The target was an MmcQ/YjbR family DNA-binding protein from Bacillota. Its binding site lay mostly on helices near either end of the chain, with contributions from neighbouring loops.

Target sequence: MKKEEIFEYVQKQYGTIPEYLWSKLPDSAVLRHKNGKWYAVIMTVEKSKLGLEGNDLVDIMDVKCDPEMTSMIIQTYGFLPGYHMNKRHWITILLDGSFSEAKILDFLDMSYDLIDGAGRKEENVSGLQ

The binder was an antibody Fv, starting as: VH: QVQLQESGPGLVKPSETLSLTCTVSGFSVGHNALHWVRQAPGKGLEWLGVILPDGNTYYNTPFTSRLTISVDTSKNQFSLKLSSVTAADTAVYYCARHNYNKGAHWGQGTLVTVSS VL: EIVLTQSPDFQSVTPKEKVTITCRASQSVRVLLHWYQQKPDQSPKLLIKHAESLLSGIPSRFSGSGSGTDFTLTINSLEAEDAATYYCQQRYSSQTTFGQGTKLEIK

Folding the sequences together gives this model.
Amino acid sequence: MKKEEIFEYVQKQYGTIPEYLWSKLPDSAVLRHKNGKWYAVIMTVEKSKLGLEGNDLVDIMDVKCDPEMTSMIIQTYGFLPGYHMNKRHWITILLDGSFSEAKILDFLDMSYDLIDGAGRKEENVSGLQ
Amino acid sequence: QVQLQESGPGLVKPSETLSLTCTVSGFSVGHNALHWVRQAPGKGLEWLGVILPDGNTYYNTPFTSRLTISVDTSKNQFSLKLSSVTAADTAVYYCARHNYNKGAHWGQGTLVTVSS
Amino acid sequence: EIVLTQSPDFQSVTPKEKVTITCRASQSVRVLLHWYQQKPDQSPKLLIKHAESLLSGIPSRFSGSGSGTDFTLTINSLEAEDAATYYCQQRYSSQTTFGQGTKLEIK
């Protein structure tokens, strides 16, 4: 799945427009929820910087993930600890054809849903002490 | 727990404006894509339109001149206005919020009859 | 406009049989095709998103497949509670559409 297809998806489904926050990284896009929180970062990175073999460029998608799930999923082939992100809450997904379009979108939707309910005005009832 | 509830008049006269409100709980209307869908008696589902968190609206082509979807964040509500109604607009009207992980959330639906 | 054509329109089925419903799009919608179940006097319920992804709480006898223009919903070993009308929906376009529906009845 190409990054341009991800941008079309989030625009149509969530109303997200990619933000390019770093002048020195003009290809790095942030996908931001209306509540101000980031739910994805799309980057083009040399494989060697990810600890992978070769010097080719690869597109990646960083998404939020539940910390318990994060520790398990990075043991699975094709997932990495969050690149340039808090590795407890973020994972990196390779956009190199390893994952089906449906799976990439499922992880993107999961990240969006995780931060959609994270507003400070929404409290978990079980969290009231 | 996510809940959506349609409200409005069950009877509307021809040529008047159909006006419905969806009251929601368990999520913020300003942070979600919000849809209206209708179903004429004995017929299939017909998508009417959506309002996105960025405020942009997209309407089904036959309705672009008659349909308005809007949000009231202070009341956690969103609404439908359909102008110049005819008997063909008689249907059950649903409000809905998409959540790809936990399922789409729909209201119970409200029947609106267009009759003199 | 993207038109979705379902087949069949109606099917009378016996419990424990395998049921297959198809949805054909007038142009590619990639994997942005979703399946809903609607029982009489109830709101529609999302079963499958992105052609193949089963929602939490949906029985594993339901499965989806396809991409592009040709999609299939399968019910493996039909249960009596699966009698309903099934709709495909595309969300590839900003102007989404539903298929005309497939009604399943228990014989």
């Amino acid at each position: 799945m190409k990054k341009e297809e991800i941008f079309e998806y989030v625009q149509k489904q969530y109303g997200t427009i990619p933000e390019y926050l770093w002048s020195k990284l003009p290809d790095s896009a942030v996908l931001r929820h209306k509540n101000g929180k980031w739910y994805a970062v799309i980057m083009t990175v040399e494989k060697s910087k990810l600890g992978l073999e070769g010097n080719d460029l690869v597109d990646i998608m960083d998404v939020k993930c539940d910390p318990e799930m994060t520790s398990m999923i990075i043991q699975t082939y094709g997932f990495l600890p969050g690149y340039h992100m808090n590795k407890r809450h973020w994972i990196t997904i390779l956009l190199d054809g390893s994952f089906s379009e449906a799976k990439i979108l499922d992880f993107l939707d999961m990240s969006y849903d995780l931060i959609d309910g994270a507003g400070r005005k929404e409290e978990n009832v079980s969290g009231l002490q | 727990q996510v809940q959506l509830q349609e409200s409005g008049p069950g009877l509307v006269k021809p040529s008047e404006t159909l006006s419905l409100t969806c009251t929601v709980s368990g999520f913020s209307v300003g942070h979600n894509a919000l849809h209206w869908v209708r179903q004429a008696p004995g017929k299939g589902l017909e998508w009417l339109g959506v309002i996105l968190p960025d405020g942009n609206t997209y309407y089904n082509t036959p309705f672009t001149s008659r349909l308005t979807i809007s949000v009231d964040t202070s009341k956690n509500q969103f609404s439908l206005k359909l102008s110049s109604v005819t008997a063909a607009d008689t249907a059950v009207y649903y409000c809905a919020r998409h959540n790809y992980n936990k399922g789409a959330h729909w209201g119970q639906g409200t029947l609106v009859t267009v009759s003199s | 406009e993207i038109v979705l054509t379902q087949s069949p329109d109606f099917q009378s089925v016996t419990p424990k049989e395998k049921v297959t419903i198809t949805c054909r799009a007038s142009q590619s919608v990639r994997v942005l095709l979703h399946w809903y179940q609607q029982k009489p006097d109830q709101s529609p319920k999302l079963l499958i998103k992105h052609a193949e992804s089963l929602l939490s709480g949906i029985p594993s006898r339901f499965s989806g497949s396809g991409s592009g223009t040709d999609f299939t919903l399968t019910i493996n070993s039909l249960e009596a509670e699966d009698a309903a009308t099934y709709y495909c929906q595309q969300r590839y376009s900003s102007q989404t559409t539903f298929g005309q529906g497939t009604k399943l009845e228990i014989k």

Binder residues are marked VH or VL and all others belong to the target, with each chain numbered sequentially. The structures and binding outcomes were predictions, with no experimental measurements behind them. Each step was made on, and compared with, the best design so far.

The first edit, VH Asn32Tyr, replaced a CDR-H1 residue that only grazed Asp116. Predicted binding was stronger, and the edit was kept. The tyrosine packed against Tyr14, Tyr112 and Asp116 and hydrogen-bonded to Asp113, while VH His31 gained a bond to Asp116. Its ring probably filled space that asparagine could not reach.

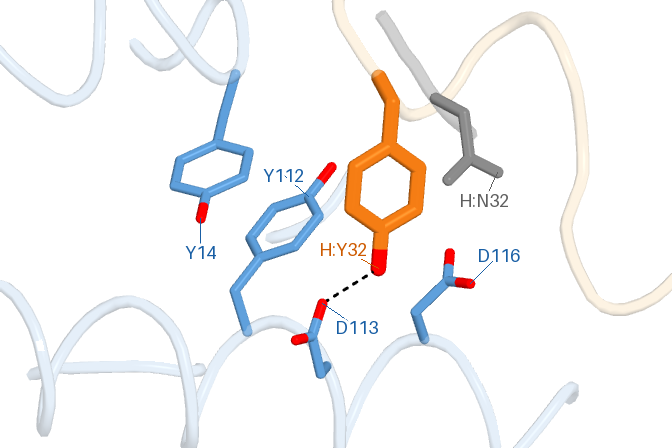
VH Asn32Tyr, with the old side chain gray, the new one orange, and target Tyr14, Tyr112, Asp113 and Asp116 blue. Here and below, any dashes link polar atoms that lie close in one sampled model; the discussion ignores those that don't recur across predictions.

VH Pro53Glu changed a CDR-H2 proline that rested on Tyr14 and bonded to Lys34 through its backbone. The predicted effect was strongly negative. No reliable binding arrangement emerged, so a need for proline's rigid ring was only a guess.

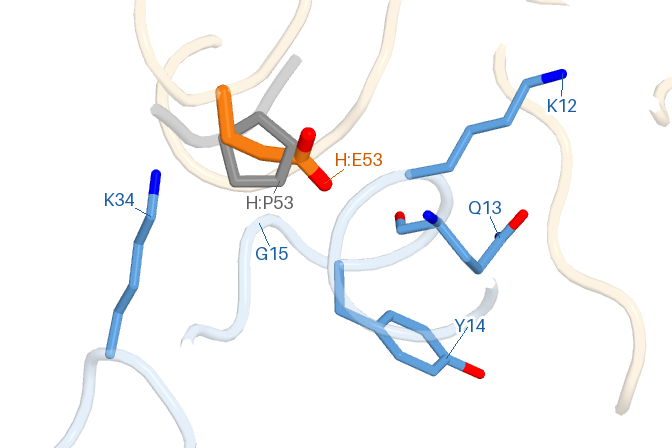
VH Pro53Glu beside target Tyr14, Gly15 and Lys34.

VL Glu52Asp shortened a CDR-L2 side chain that hydrogen-bonded to target Ser100 and lay against Ala102. Predicted binding was essentially unchanged, and glutamate stayed. Aspartate merely brushed Ala102, and VL His50 and VL Ser53 lost their bonds to Asp106, suggesting that these bonds were dispensable here.

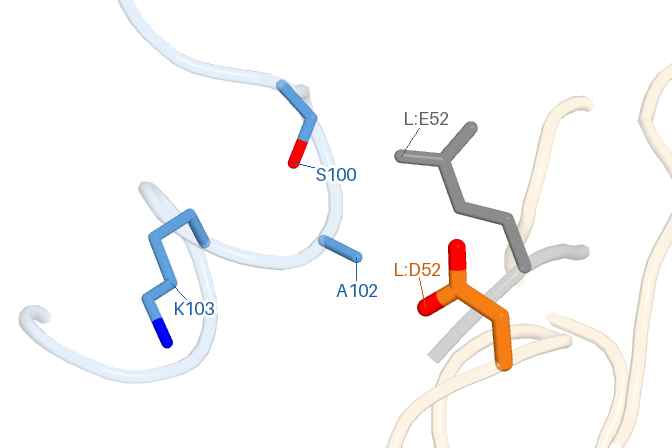
VL Glu52Asp near target Ser100, Ala102 and Lys103.

VH Asp54Glu lengthened a CDR-H2 residue in faint contact with Lys34. Predicted binding weakened. Glutamate skimmed Gln11, Gly15 and Lys34, and the backbone bond from VH Pro53 to Lys34 disappeared. The extra length may have disturbed the loop without adding a useful contact.

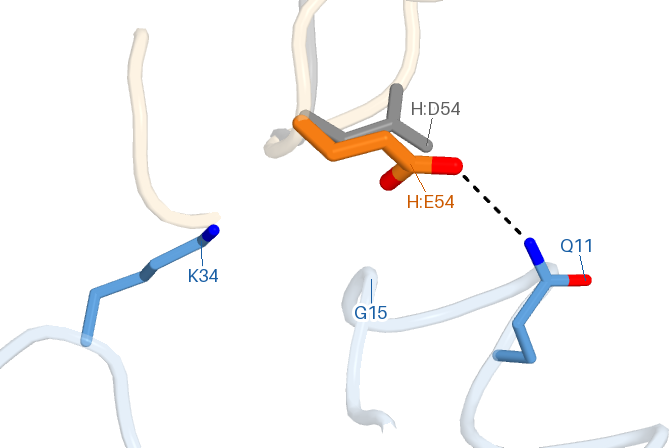
VH Asp54Glu with target Gln11, Gly15 and Lys34.

VL Glu52Phe put an aromatic ring in place of the glutamate touching target Ser100 and Ala102. Predicted binding was far weaker. The complex could not be modelled with confidence, though a bulky nonpolar group plausibly suited this spot poorly.

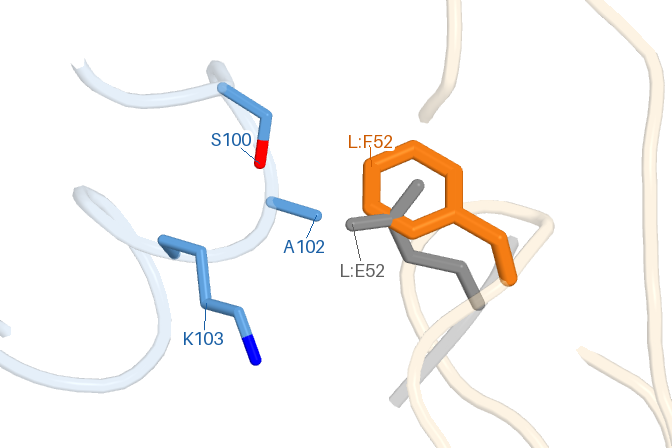
VL Glu52Phe laid onto the earlier design's pose, near target Ser100, Ala102 and Lys103.

In CDR-H3, VH Asn101Ser replaced a residue that by then made only slight contact with Asp113. The predicted effect was positive, making this the best design so far. Serine packed against Asp109 and Met110 and bonded to Asp113 through both backbone and side chain. Its small size probably let the loop settle closer to the helix.

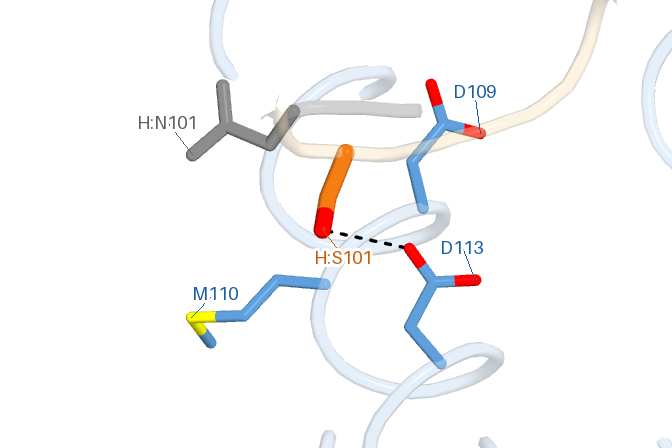
VH Asn101Ser against target Asp109, Met110 and Asp113.

VH Pro53Glu was tried again on this new background, where the proline still lay on Tyr14. Predicted binding was much weaker. Glutamate scarcely reached Lys34, and VH His31 lost its contacts with His33, Tyr112 and Asp116, although VH Tyr100 gained packing. Proline may therefore have helped position the neighbouring CDR-H1.

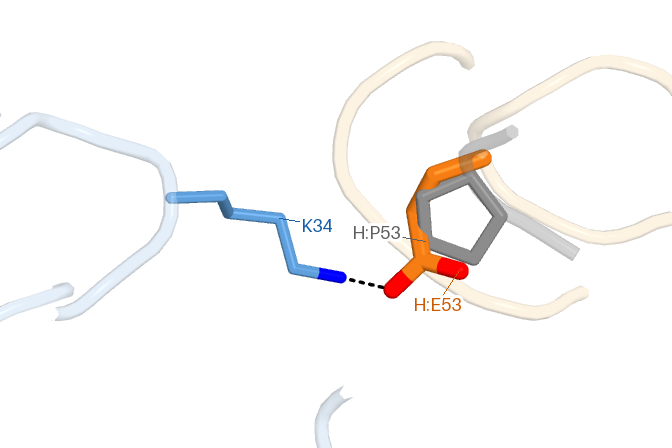
VH Pro53Glu near target Lys34, with the old binder laid onto the new pose.

The next step paired VH Ala33Asp with VL Leu32Asn. The alanine had grazed Gln13, and the leucine had packed against Tyr9. Together they had a large negative predicted effect. Aspartate found no stable partner, asparagine only brushed Tyr9 and Gln13, the binder shifted, and VH Tyr32 lost its bond to Asp113. Either the added charge or the lost hydrophobic packing could have been responsible.

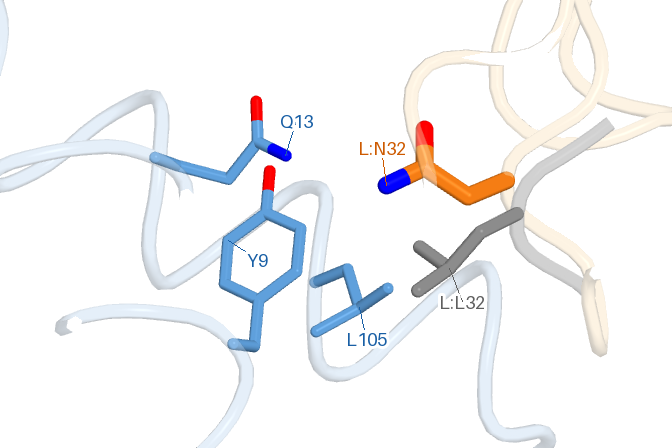
VL Leu32Asn with target Tyr9, Gln13 and Leu105.

VH Pro53Phe and VL Glu52Lys replaced the proline on Tyr14 and the glutamate on target Ser100 and Ala102. Predicted binding fell sharply. Phenylalanine spread across Gln13, Tyr14, Gly15 and Lys34, while lysine made no lasting contact. Broader packing did not rescue the pair, though neither edit could be blamed alone.

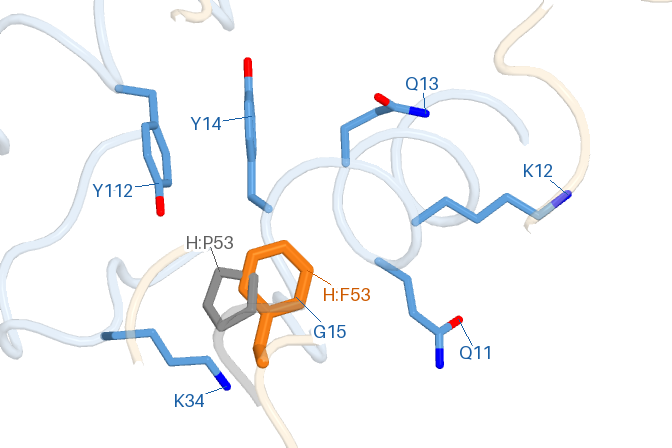
VH Pro53Phe among target Gln13, Tyr14, Gly15 and Lys34.

VH Tyr32Asn came with VL Ser94Thr. The tyrosine had packed against Tyr112 and Asp116 and bonded to Asp113 and Asp116, whereas the serine had hardly touched Lys12. The pair gave weaker predicted binding. Threonine settled against Lys12, but asparagine only grazed Asp116, and VH His31 lost its bond there. Given the first step, removing the tyrosine was the likelier cause.

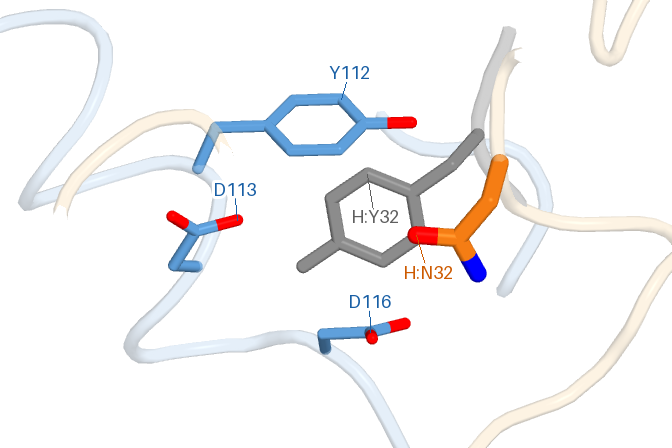
VH Tyr32Asn beside target Tyr112, Asp113 and Asp116.

VL Leu32Arg introduced a charge at the CDR-L1 position resting on Tyr9. The predicted effect was negative. Arginine kept that packing and formed a salt bridge with Glu101, but VL Arg30 lost its packing on Glu5. Crowding long, positive side chains together may have outweighed the new bridge.

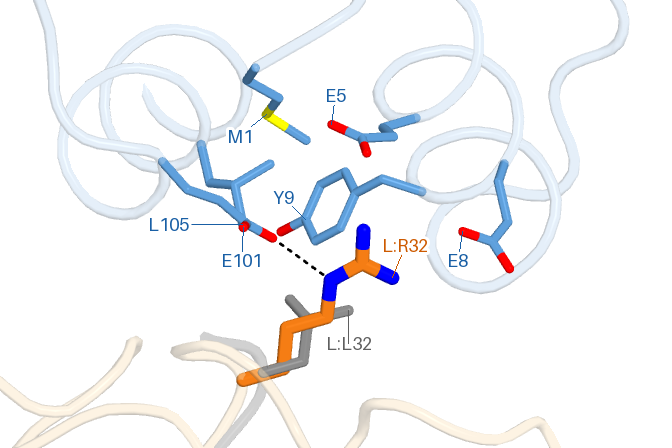
VL Leu32Arg with target Glu5, Tyr9 and Glu101.

VL Ser53Tyr enlarged a CDR-L2 residue that hydrogen-bonded to Asp106. Predicted binding came out weaker. Tyrosine held no steady contact, and the bonds from VL His50 to Asp106 and VL Glu52 to target Ser100 vanished. VL Glu52Asp had shed the same bonds without a clear cost, so the ring's bulk may have mattered more.

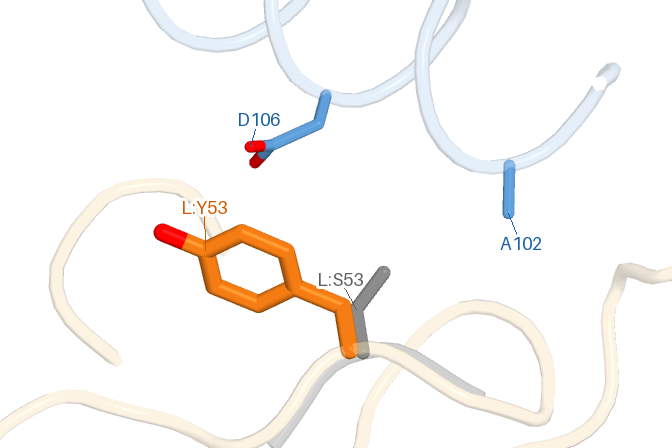
VL Ser53Tyr near target Ala102 and Asp106.

VH Asn99Pro was combined with VL Leu32Phe. The asparagine had bonded to Gln13 and packed against it and Tyr14, and the leucine had sat on Tyr9. The predicted effect was strongly negative. Proline made only a backbone bond to Gln13. Phenylalanine reached Tyr9 and Leu105, but VL His50 lost its bonds to Tyr9 and Asp106, and VL Arg30 its packing on Glu101. The ring may have displaced its neighbours, or proline may have strained CDR-H3.

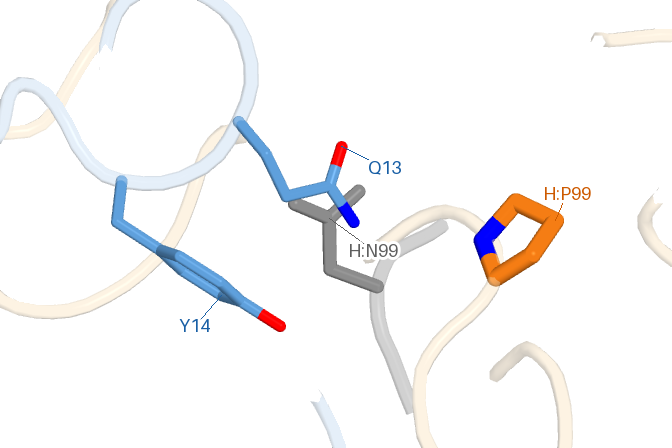
VH Asn99Pro beside target Gln13 and Tyr14.

VH Asp54Ser removed a charge that lightly touched Gly15 and Lys34. The predicted effect was neutral, and aspartate was retained. Serine just brushed Gly15. Taken with the glutamate variant, this suggested that shortness mattered more than charge here.

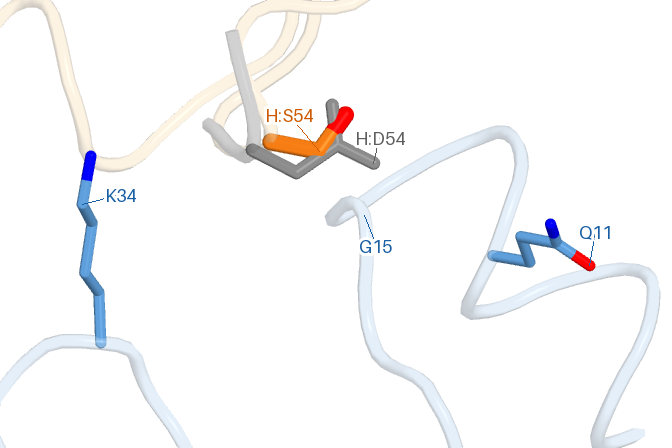
VH Asp54Ser with target Gln11, Gly15 and Lys34.

VH Tyr32Lys and VL Lys49Val replaced the tyrosine engaging Tyr112, Asp113 and Asp116 and a framework lysine salt-bridged to Asp106 and Asp109. Predicted binding was weaker. The new lysine packed against Tyr112 and bridged to Asp113 and Asp116, while valine barely reached Asp106. New salt bridges apparently failed to offset the loss of the ring, the old bridges, or both.

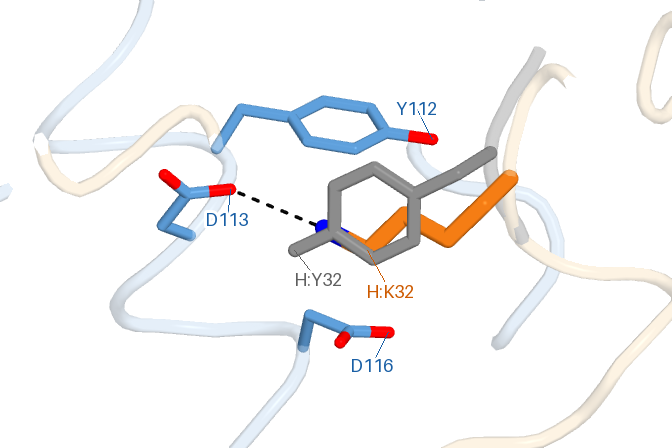
VH Tyr32Lys against target Tyr112, Asp113 and Asp116.

VH Tyr100Ser was paired with VL Thr96Asp. The tyrosine had only skimmed Asp113, and the CDR-L3 threonine had no consistent target contact. Predicted binding grew stronger, and both edits were carried forward. Serine lightly touched Asp109 and Asp113, and aspartate found no regular target partner. VH Tyr32 regained packing on Tyr14, and VH Asn99 gained a backbone bond to Gln13 as VL Arg91 lost one. The edited residues' own contacts did not explain the gain, which may have come from the loops resettling.

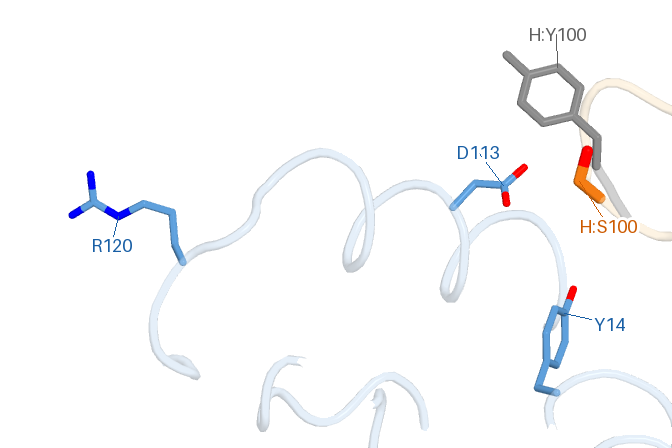
VH Tyr100Ser near target Tyr14, Asp113 and Arg120.

VH Ser100Pro then changed that serine, which lay loosely by Asp109 and Asp113. This had a negative predicted effect. Proline packed against Asp109, but VH Tyr32 came off Tyr14, VH Ser101 came off Met110, and VH Asn99 lost its backbone bond to Gln13. A constrained backbone probably hindered the fit of the surrounding residues.

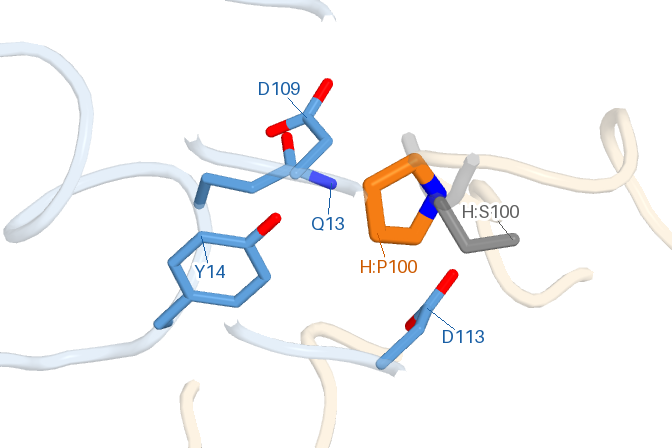
VH Ser100Pro with target Gln13, Tyr14, Asp109 and Asp113.

The best design overall carried VH Asn32Tyr, VH Tyr100Ser, VH Asn101Ser and VL Thr96Asp. Its predicted binding was far stronger than that of the start, and its interface was modelled with confidence.

Final sequence: VH: QVQLQESGPGLVKPSETLSLTCTVSGFSVGHYALHWVRQAPGKGLEWLGVILPDGNTYYNTPFTSRLTISVDTSKNQFSLKLSSVTAADTAVYYCARHNSSKGAHWGQGTLVTVSS VL: EIVLTQSPDFQSVTPKEKVTITCRASQSVRVLLHWYQQKPDQSPKLLIKHAESLLSGIPSRFSGSGSGTDFTLTINSLEAEDAATYYCQQRYSSQDTFGQGTKLEIK

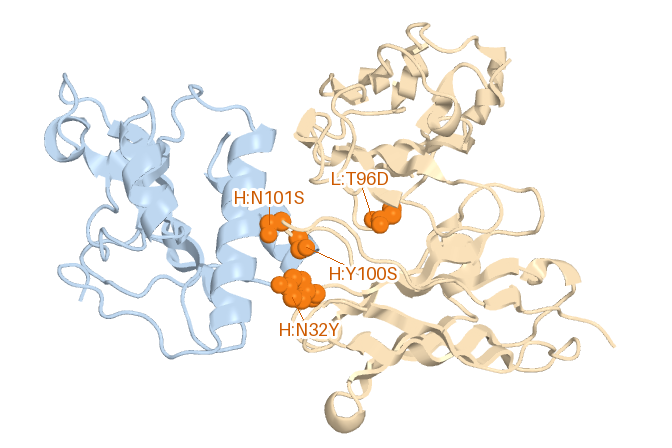
The whole final complex, with the target pale blue, the binder pale orange, and side chains that differ from the start as orange spheres.

The predictions favored a binder that met the target's acidic helix with hydrogen-bond donors and a well-placed positive charge. On VH, this meant Tyr32 packing against Tyr14 and Tyr112 while bonding to Asp113, with VH His31 beside it at Asp116 and a small, polar VH Ser101 close against the helix. VH Pro53 supplied compact packing on Tyr14, and a short side chain suited VH position 54. VH Ser100 and VL Asp96 were supported only as a pair.

Across the rest of the site, the favored design kept VL Lys49 bridging to Asp106 and Asp109, VL His50 bonding to Tyr9 and Asp106, VL Arg30 pairing with Glu101, and the aliphatic VL Leu32 on Tyr9. VL position 52 accepted either acidic residue. The predictions disfavored aromatic rings at VL positions 52 and 53, arginine at VL position 32, glutamate at VH positions 53 and 54, and proline at VH position 100. An added contact seldom helped predicted binding when neighbouring residues lost theirs.